# Redesigning a nanobody against a YCII-related protein

The target is a YCII-related domain-containing protein from the Terrabacteria group; the sequence used may cover just one domain.

Target sequence: MQFDRFTITLLVLRPDAPELDEAAADALQDAHMAHLADLHEAGHLLAAGPLLGDPDRRFRGLSILNVDPERARALKEDDPAVRAGLYTIEAYPWIVPGGAMAFSPARFPRSMADARSVSSTDGREE

Starting nanobody: QVQLVESGGGLVQTGGSLRLSCAASGRTGSIFAMGWFRQAPGKEREFVSSIVWVAGTTFYANSVKGRFTISRDNAKNTVYLQMNSLKAEDTAVYYCAALTRFLDDYNKPSSYRYWGQGTQVTVSS

Predicted starting complex, target first:
């Protein structure tokens, strides 16, 4: 059996994460989304999303990348949310049976406004 | 831009039950999660429960686990809090709140952008 290799990364909440005002928090979330979209367009990031249900509420996001863990960590260290001191990165190799995973080429949204626009039935949301 | 209206509060005896409702209107597409918070006189507002809108994932304060259940009706943009086995210490003003950022903490009041006016719950013996 052949294996396909990926890297999973986790965003881990720092105990000393800063409190941000509303405008700064909105801007940071949009910058984080744009960073993920850039990595996806570059062909490095295959999937990403919030990680829910952690009982300790430390693990906040999960991404799947097609580069080794060292490179994945380096790419994710440029994440605005990481640079702002909210999160650290954990990176782990992940193997699956060859051909078991397929990832959509659909573009990633670059902001919350972009995400709402894409999900609307008429292409707009008010 | 999002309006929240709570209902269902009232006076109930210890051991009784109440069901709170919170209807959201306006730009509800911006809501990522909804939560319930409560504040007793002289105390800080505290987390009770929250639910992630699309995923249905729920969170509870330890003091209410097993007694309170949060649920949602996405078609009505409404969240509910079923409160059973009520105790005197559950007496408070209960607030519905909406969170719009997925990076934020679902149990912190500071993470929630929109707030209802609150509904009084009084538990007497």
């Amino acid at each position: 059996m052949q294996f396909d290799r990926f890297t999973i990364t986790l965003l881990v909440l720092r105990p000393d994460a800063p409190e941000l005002d509303e405008a700064a928090a909105d801007a940071l979330q949009d910058a984080h989304m744009a960073h993920l979209a850039d990595l996806h367009e570059a062909g490095h990031l295959l999937a990403a999303g919030p990680l829910l249900g952690d009982p300790d509420r430390r693990f906040r996001g999960l991404s799947i990348l097609n580069v080794d863990p060292e490179r994945a960590r380096a790419l994710k260290e440029d994440d605005p949310a990481v640079r702002a001191g909210l999160y650290t990165i954990e990176a782990y190799p992940w193997i699956v049976p060859g051909g078991a995973m397929a990832f959509s080429p659909a573009r990633f949204p670059r902001s919350m406004a972009d995400a709402r626009s894409v999900s609307s039935t008429d292409g707009r949301e008010e | 831009q999002v309006q929240l209206v709570e209902s269902g509060g009232g006076l109930v005896q210890t051991g009784g039950s109440l069901r709170l409702s919170c209807a959201a209107s306006g730009r509800t597409g911006s809501i990522f999660a909804m939560g319930w918070f409560r504040q007793a006189p002289g105390k800080e507002r505290e987390f009770v429960s929250s639910i992630v809108w699309v995923a249905g994932t729920t969170f509870y304060a330890n003091s209410v686990k097993g007694r309170f259940t949060i649920s949602r009706d996405n078609a009505k943009n409404t969240v509910y809090l079923q409160m059973n086995s009520l105790k005197a210490e559950d007496t408070a003003v209960y607030y519905c709140a909406a969170l719009t950022r997925f990076l934020d903490d679902y149990n912190k009041p500071s993470s929630y952008r929109y707030w209802g006016q609150g509904t009084q719950v009084t538990v007497s013996s």

The target site spans helical stretches around E22–M33 and M112–R116, strand residues including L11, P50, R60 and Y87, and nearby loops. Numbering is sequential along each chain, not an antibody scheme. All structures and binding effects here are computed, not measured in a laboratory. Each variant is compared with the parent sequence, the best design so far, and every change is in the nanobody.

## R113→G

In CDR3, R113 forms salt bridges with target E22 and D26. What happens without its side chain?

Result: Predicted affinity decreases sharply, and the parent sequence stays. The variant has no reliable modelled pose. Glycine cannot pair with these acids and may also loosen the loop.

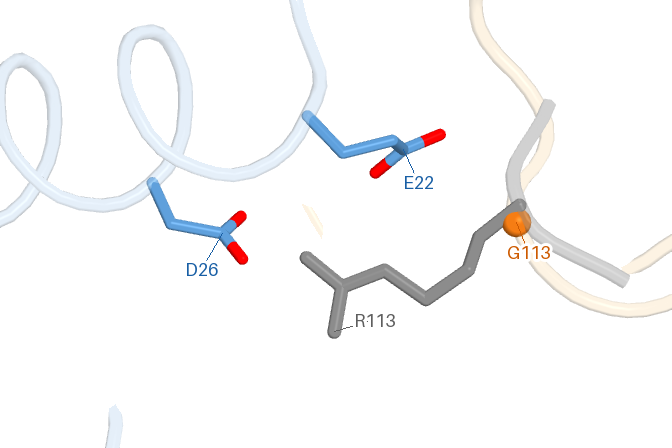
R113→G beside target E22 and D26, with the old side chain gray, the new one orange and target residues blue. Only one of the repeated predictions is pictured each time, with dashes for its possible hydrogen bonds; the description keeps to bonds found in a majority of the models.

## R101→L

R101, also in CDR3, lies against target A25, D26 and Q29, with a salt bridge to D26. How does leucine fare?

Result: Predicted affinity increases, and the change is kept. Leucine gives up the bridge but still touches target A25 and Q29, while nanobody F32 and L103 gain contact with target P50. A compact nonpolar side chain may seat the loop better, despite salt bridges lost elsewhere.

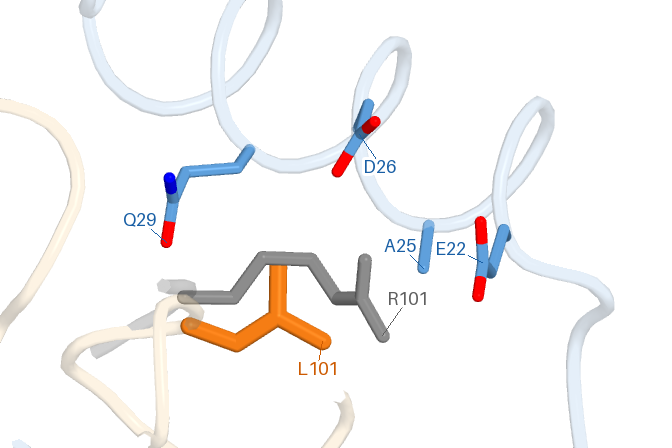
R101→L with target E22, A25, D26 and Q29.

## W53→M/L103→Y/N107→D

W53 in CDR2 and N107 in CDR3 make no lasting contacts. CDR3's L103 sits against target H32, P50, R60 and Y87. What does replacing all three do?

Result: Predicted affinity increases, making this the parent sequence. The pose shifts. Y103 additionally reaches target L11 and G61 and hydrogen-bonds to H32. D107 pairs with target R57, and M53 grazes target R116, which now bonds to CDR1's backbone. Fuller packing and charge pairing may both help, but this variant cannot separate them.

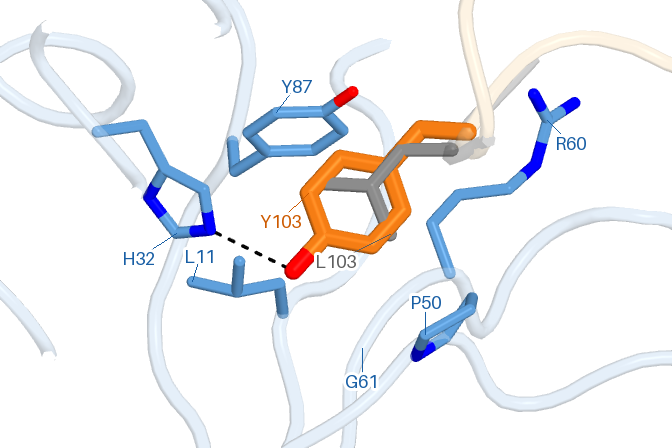
L103→Y with target L11, H32, P50, R60, G61 and Y87.

## F59→V/F102→T/Y103→Q

F59 in CDR2 touches target L52, F102 in CDR3 meets target Q29, H32, M33 and P50, and Y103 occupies the pocket between target H32 and R60. How do nonaromatic replacements compare?

Result: The variant is dropped after a large decrease in predicted affinity. No dependable pose emerges. Losing so much ring surface is a plausible cause, though no single change can be blamed.

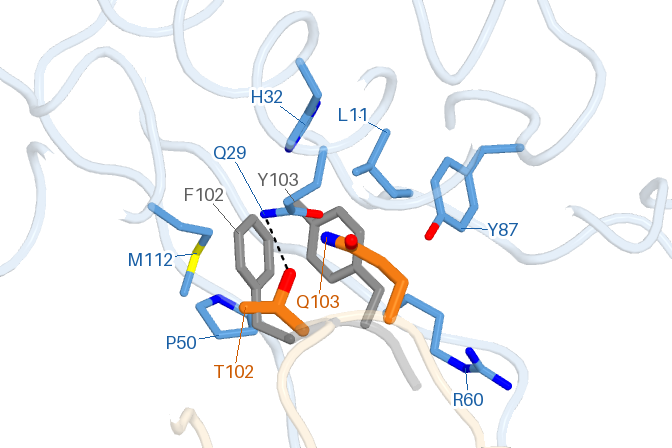
Y103→Q and F102→T near target Q29, H32, P50, R60 and Y87.

## F102→I/Y103→L/D107→S

F102 and Y103 both flank target H32 and P50, while D107 pairs with target R57. What follows from two aliphatic side chains and a serine?

Result: Predicted affinity decreases greatly, so the parent sequence stands. I102 retains only target Q29, L103 loses target L11, G61 and the H32 hydrogen bond, and S107 offers R57 a hydrogen bond instead of a salt bridge. Any of these losses could contribute.

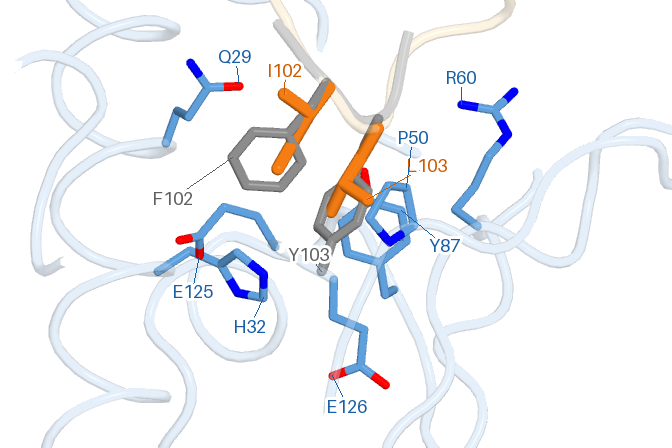
Y103→L and F102→I near target Q29, H32, P50, R60 and Y87.

## Y103→W

Y103 extends to target L11 and G61 and hydrogen-bonds to H32. What does a larger ring do?

Result: Predicted affinity is about the same, and tyrosine stays. Tryptophan keeps the backbone bond to target R60 but lies against target L28, Q29, H32, A81, L86 and Y87. This different packing apparently makes up for what is lost.

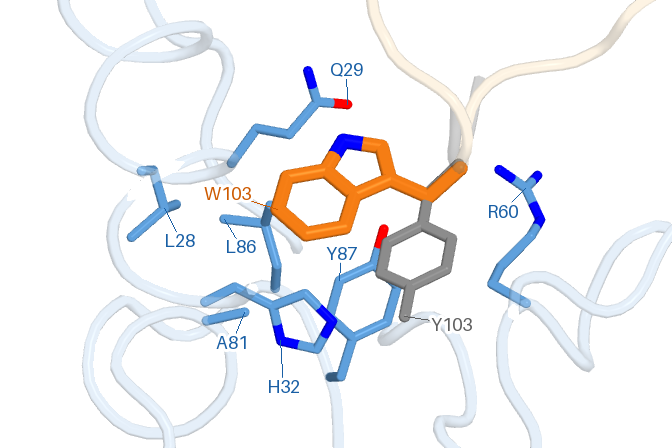
Y103→W with target L28, Q29, H32, R60, A81, L86 and Y87.

## Y103→A

The tyrosine also touches target P50, R60 and Y87. How does a methyl group compare?

Result: There is a steep decrease in predicted affinity, and alanine is discarded. The complex cannot be placed with confidence, suggesting that a bulky side chain here anchors CDR3.

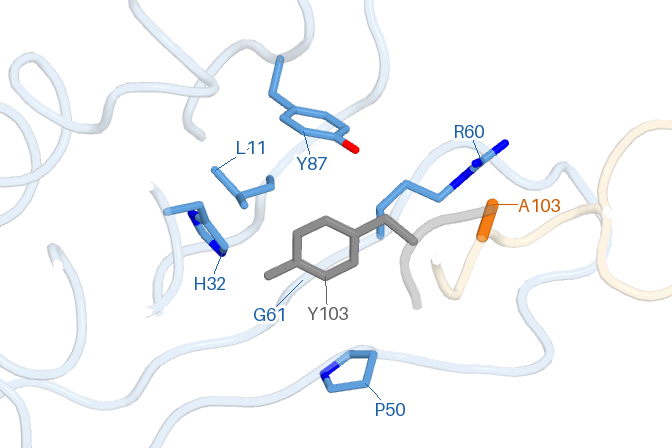
Y103→A, overlaid on the parent's pose, with target L11, H32, P50, R60, G61 and Y87.

## S30→R

S30 in CDR1 only brushes target M112. What does a long, positive side chain do here?

Result: Predicted affinity increases, and R30 joins the parent sequence. It forms salt bridges with target D26 and D30, probably because arginine can reach and complement an acidic helix face that serine leaves unused.

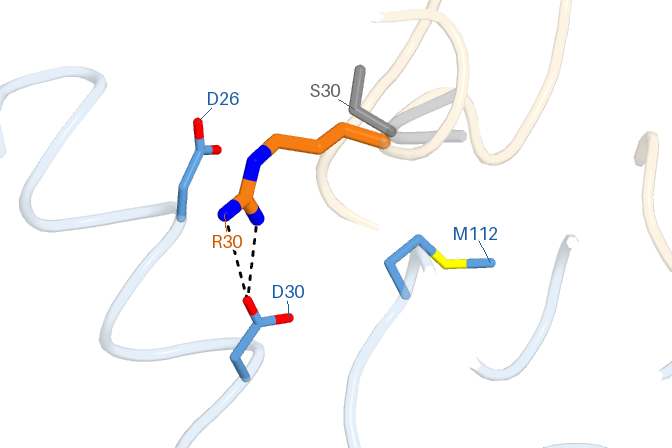
S30→R with target D26, D30 and M112.

## I31→V/L101→F/R113→Y

The backbone of CDR1's I31 bonds to target R116, L101 touches target A25 and Q29, and R113 pairs with target E22 and D26. How do these changes fare together?

Result: Predicted affinity decreases substantially, and none is kept. V31 and F101 preserve the old contacts. Y113 touches target D21 and E22 and bonds to L20's backbone, but forms no salt bridges. As with glycine, the lost charge is a likely cause, though the other changes may contribute.

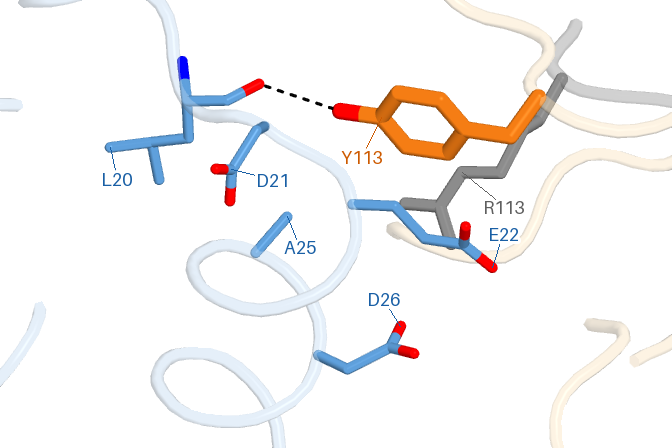
R113→Y with target L20, D21, E22, A25 and D26.

## Y103→L

Y103 spans the pocket from target H32 to L11 and G61. What does restoring leucine alone do?

Result: A large decrease in predicted affinity leaves tyrosine in place. Leucine still touches target H32, P50, R60 and Y87, but misses L11, G61 and the H32 hydrogen bond. Since tryptophan is tolerated without that bond, a large aromatic surface seems to matter most.

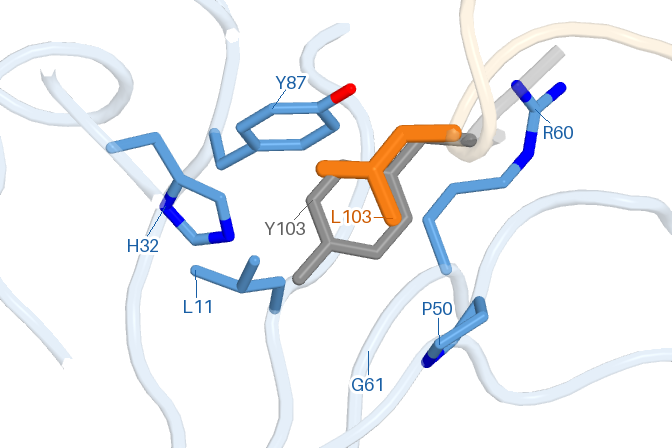
Y103→L with target L11, H32, P50, R60, G61 and Y87.

## R30→S/I31→L/V54→R

R30 pairs with target D26 and D30, while I31's backbone and CDR2's V54 contact target R116. What happens when all three are replaced?

Result: Predicted affinity decreases, and the parent sequence is retained. R54 hydrogen-bonds to target S119, but the R30 salt bridges and several contacts with target R116 disappear. Undoing the earlier gain at position 30 probably accounts for at least part of this.

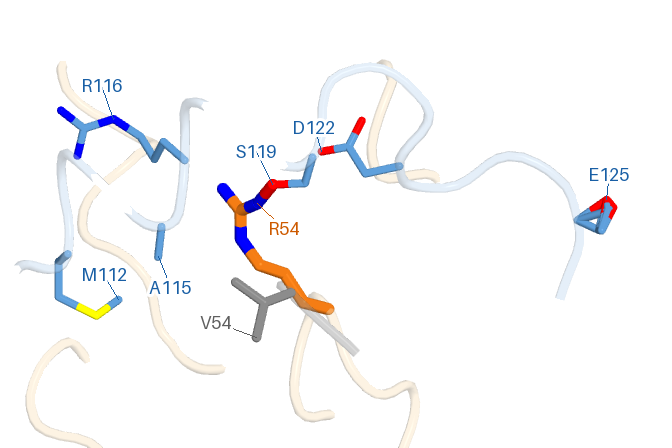
V54→R with target M112, A115, R116, S119, D122 and E125.

## F102→I

F102 now touches target Q29, H32, M33, P50, M112 and E126. How does isoleucine do on its own?

Result: Predicted affinity is essentially unchanged, and phenylalanine stays. I102 touches just target Q29 and P50, keeping the backbone bond to Q29. The ring's wider contacts seem dispensable, which points toward the other changes in F102→I/Y103→L/D107→S as the source of that decrease.

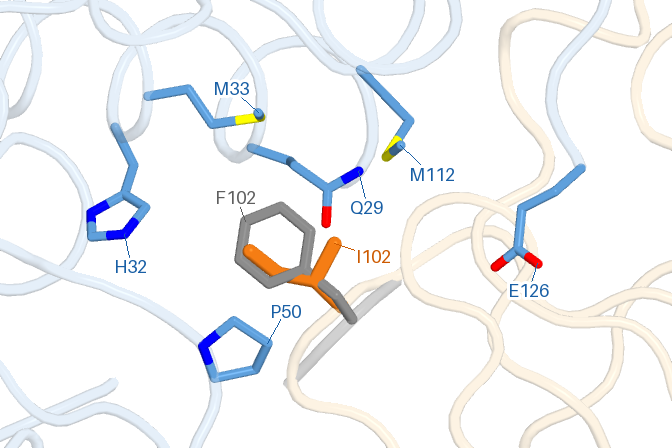
F102→I with target Q29, H32, M33, P50, M112 and E126.

## F32→G

F32 in CDR1 rests against target P50 and M112. What does glycine do there?

Result: Predicted affinity decreases, so F32 remains. Glycine hardly reaches target M112, and CDR3 loses contacts too, including D105's salt bridge to target R60. The ring probably both covers a nonpolar patch and supports the neighbouring loop.

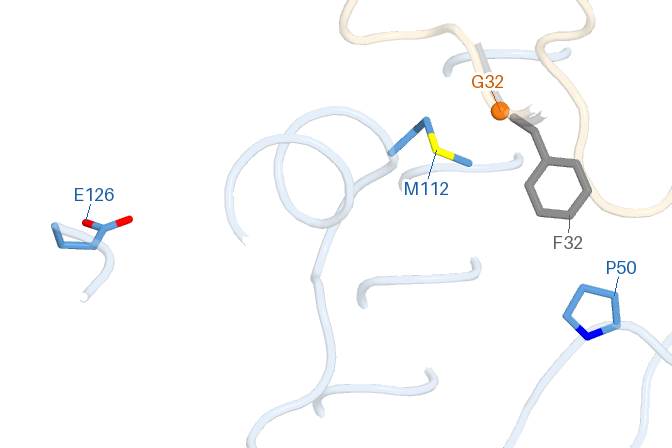
F32→G with target P50, M112 and E126.

## D105→Y

D105 in CDR3 forms salt bridges with target R57 and R60. How does a neutral ring compare?

Result: Predicted affinity holds about level, and the change is not adopted. Tyrosine lies against both arginines and hydrogen-bonds to R60, apparently compensating for the lost charge pairing.

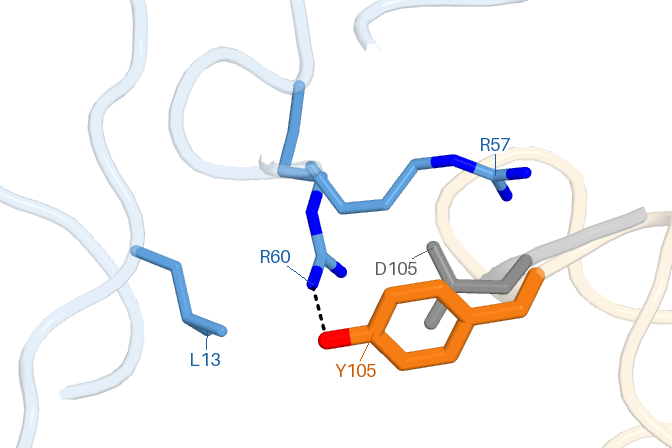
D105→Y with target L13, R57 and R60.

## I31→L

I31 bonds to target R116 through its backbone. What is the effect of leucine alone?

Result: Predicted affinity shows no clear change, and isoleucine stays. The backbone bond survives, which may explain the tolerance, although nanobody R30 loses its bridge to target D26 and nanobody M53 its contact with R116.

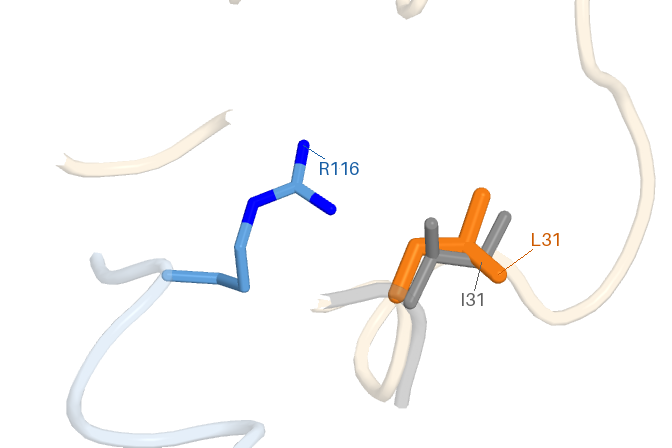
I31→L beside target R116.

## The final design

The best design carries S30→R/W53→M/R101→L/L103→Y/N107→D. Its predicted affinity is far higher than the starting nanobody's, and its interface is modelled with confidence.

Final sequence: QVQLVESGGGLVQTGGSLRLSCAASGRTGRIFAMGWFRQAPGKEREFVSSIVMVAGTTFYANSVKGRFTISRDNAKNTVYLQMNSLKAEDTAVYYCAALTLFYDDYDKPSSYRYWGQGTQVTVSS

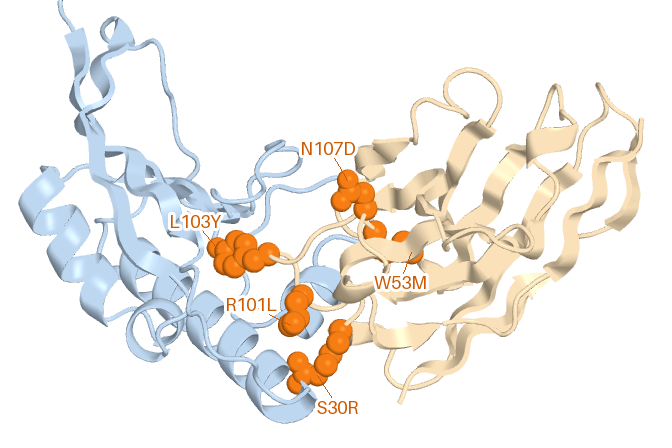
The final complex, with the target pale blue, the nanobody pale orange and side chains that differ from the start as orange spheres.

## What this target wants from a binder

The predictions favor a large aromatic residue at nanobody position 103, either tyrosine or tryptophan, beside target H32 and Y87. They also favor arginines at nanobody positions 30 and 113, facing the target's acidic E22, D26 and D30. At nanobody position 101, leucine is preferred to arginine against target A25 and Q29, and nanobody F32 usefully covers target P50 and M112.

Nanobody positions 31, 102 and 105 look more forgiving, accepting leucine, isoleucine and tyrosine respectively, while M53 and D107 are never tested alone. The changes to avoid, by these predictions, are shrinking position 103, removing the positive charge at 30 or 113, and stripping the side chain from 32.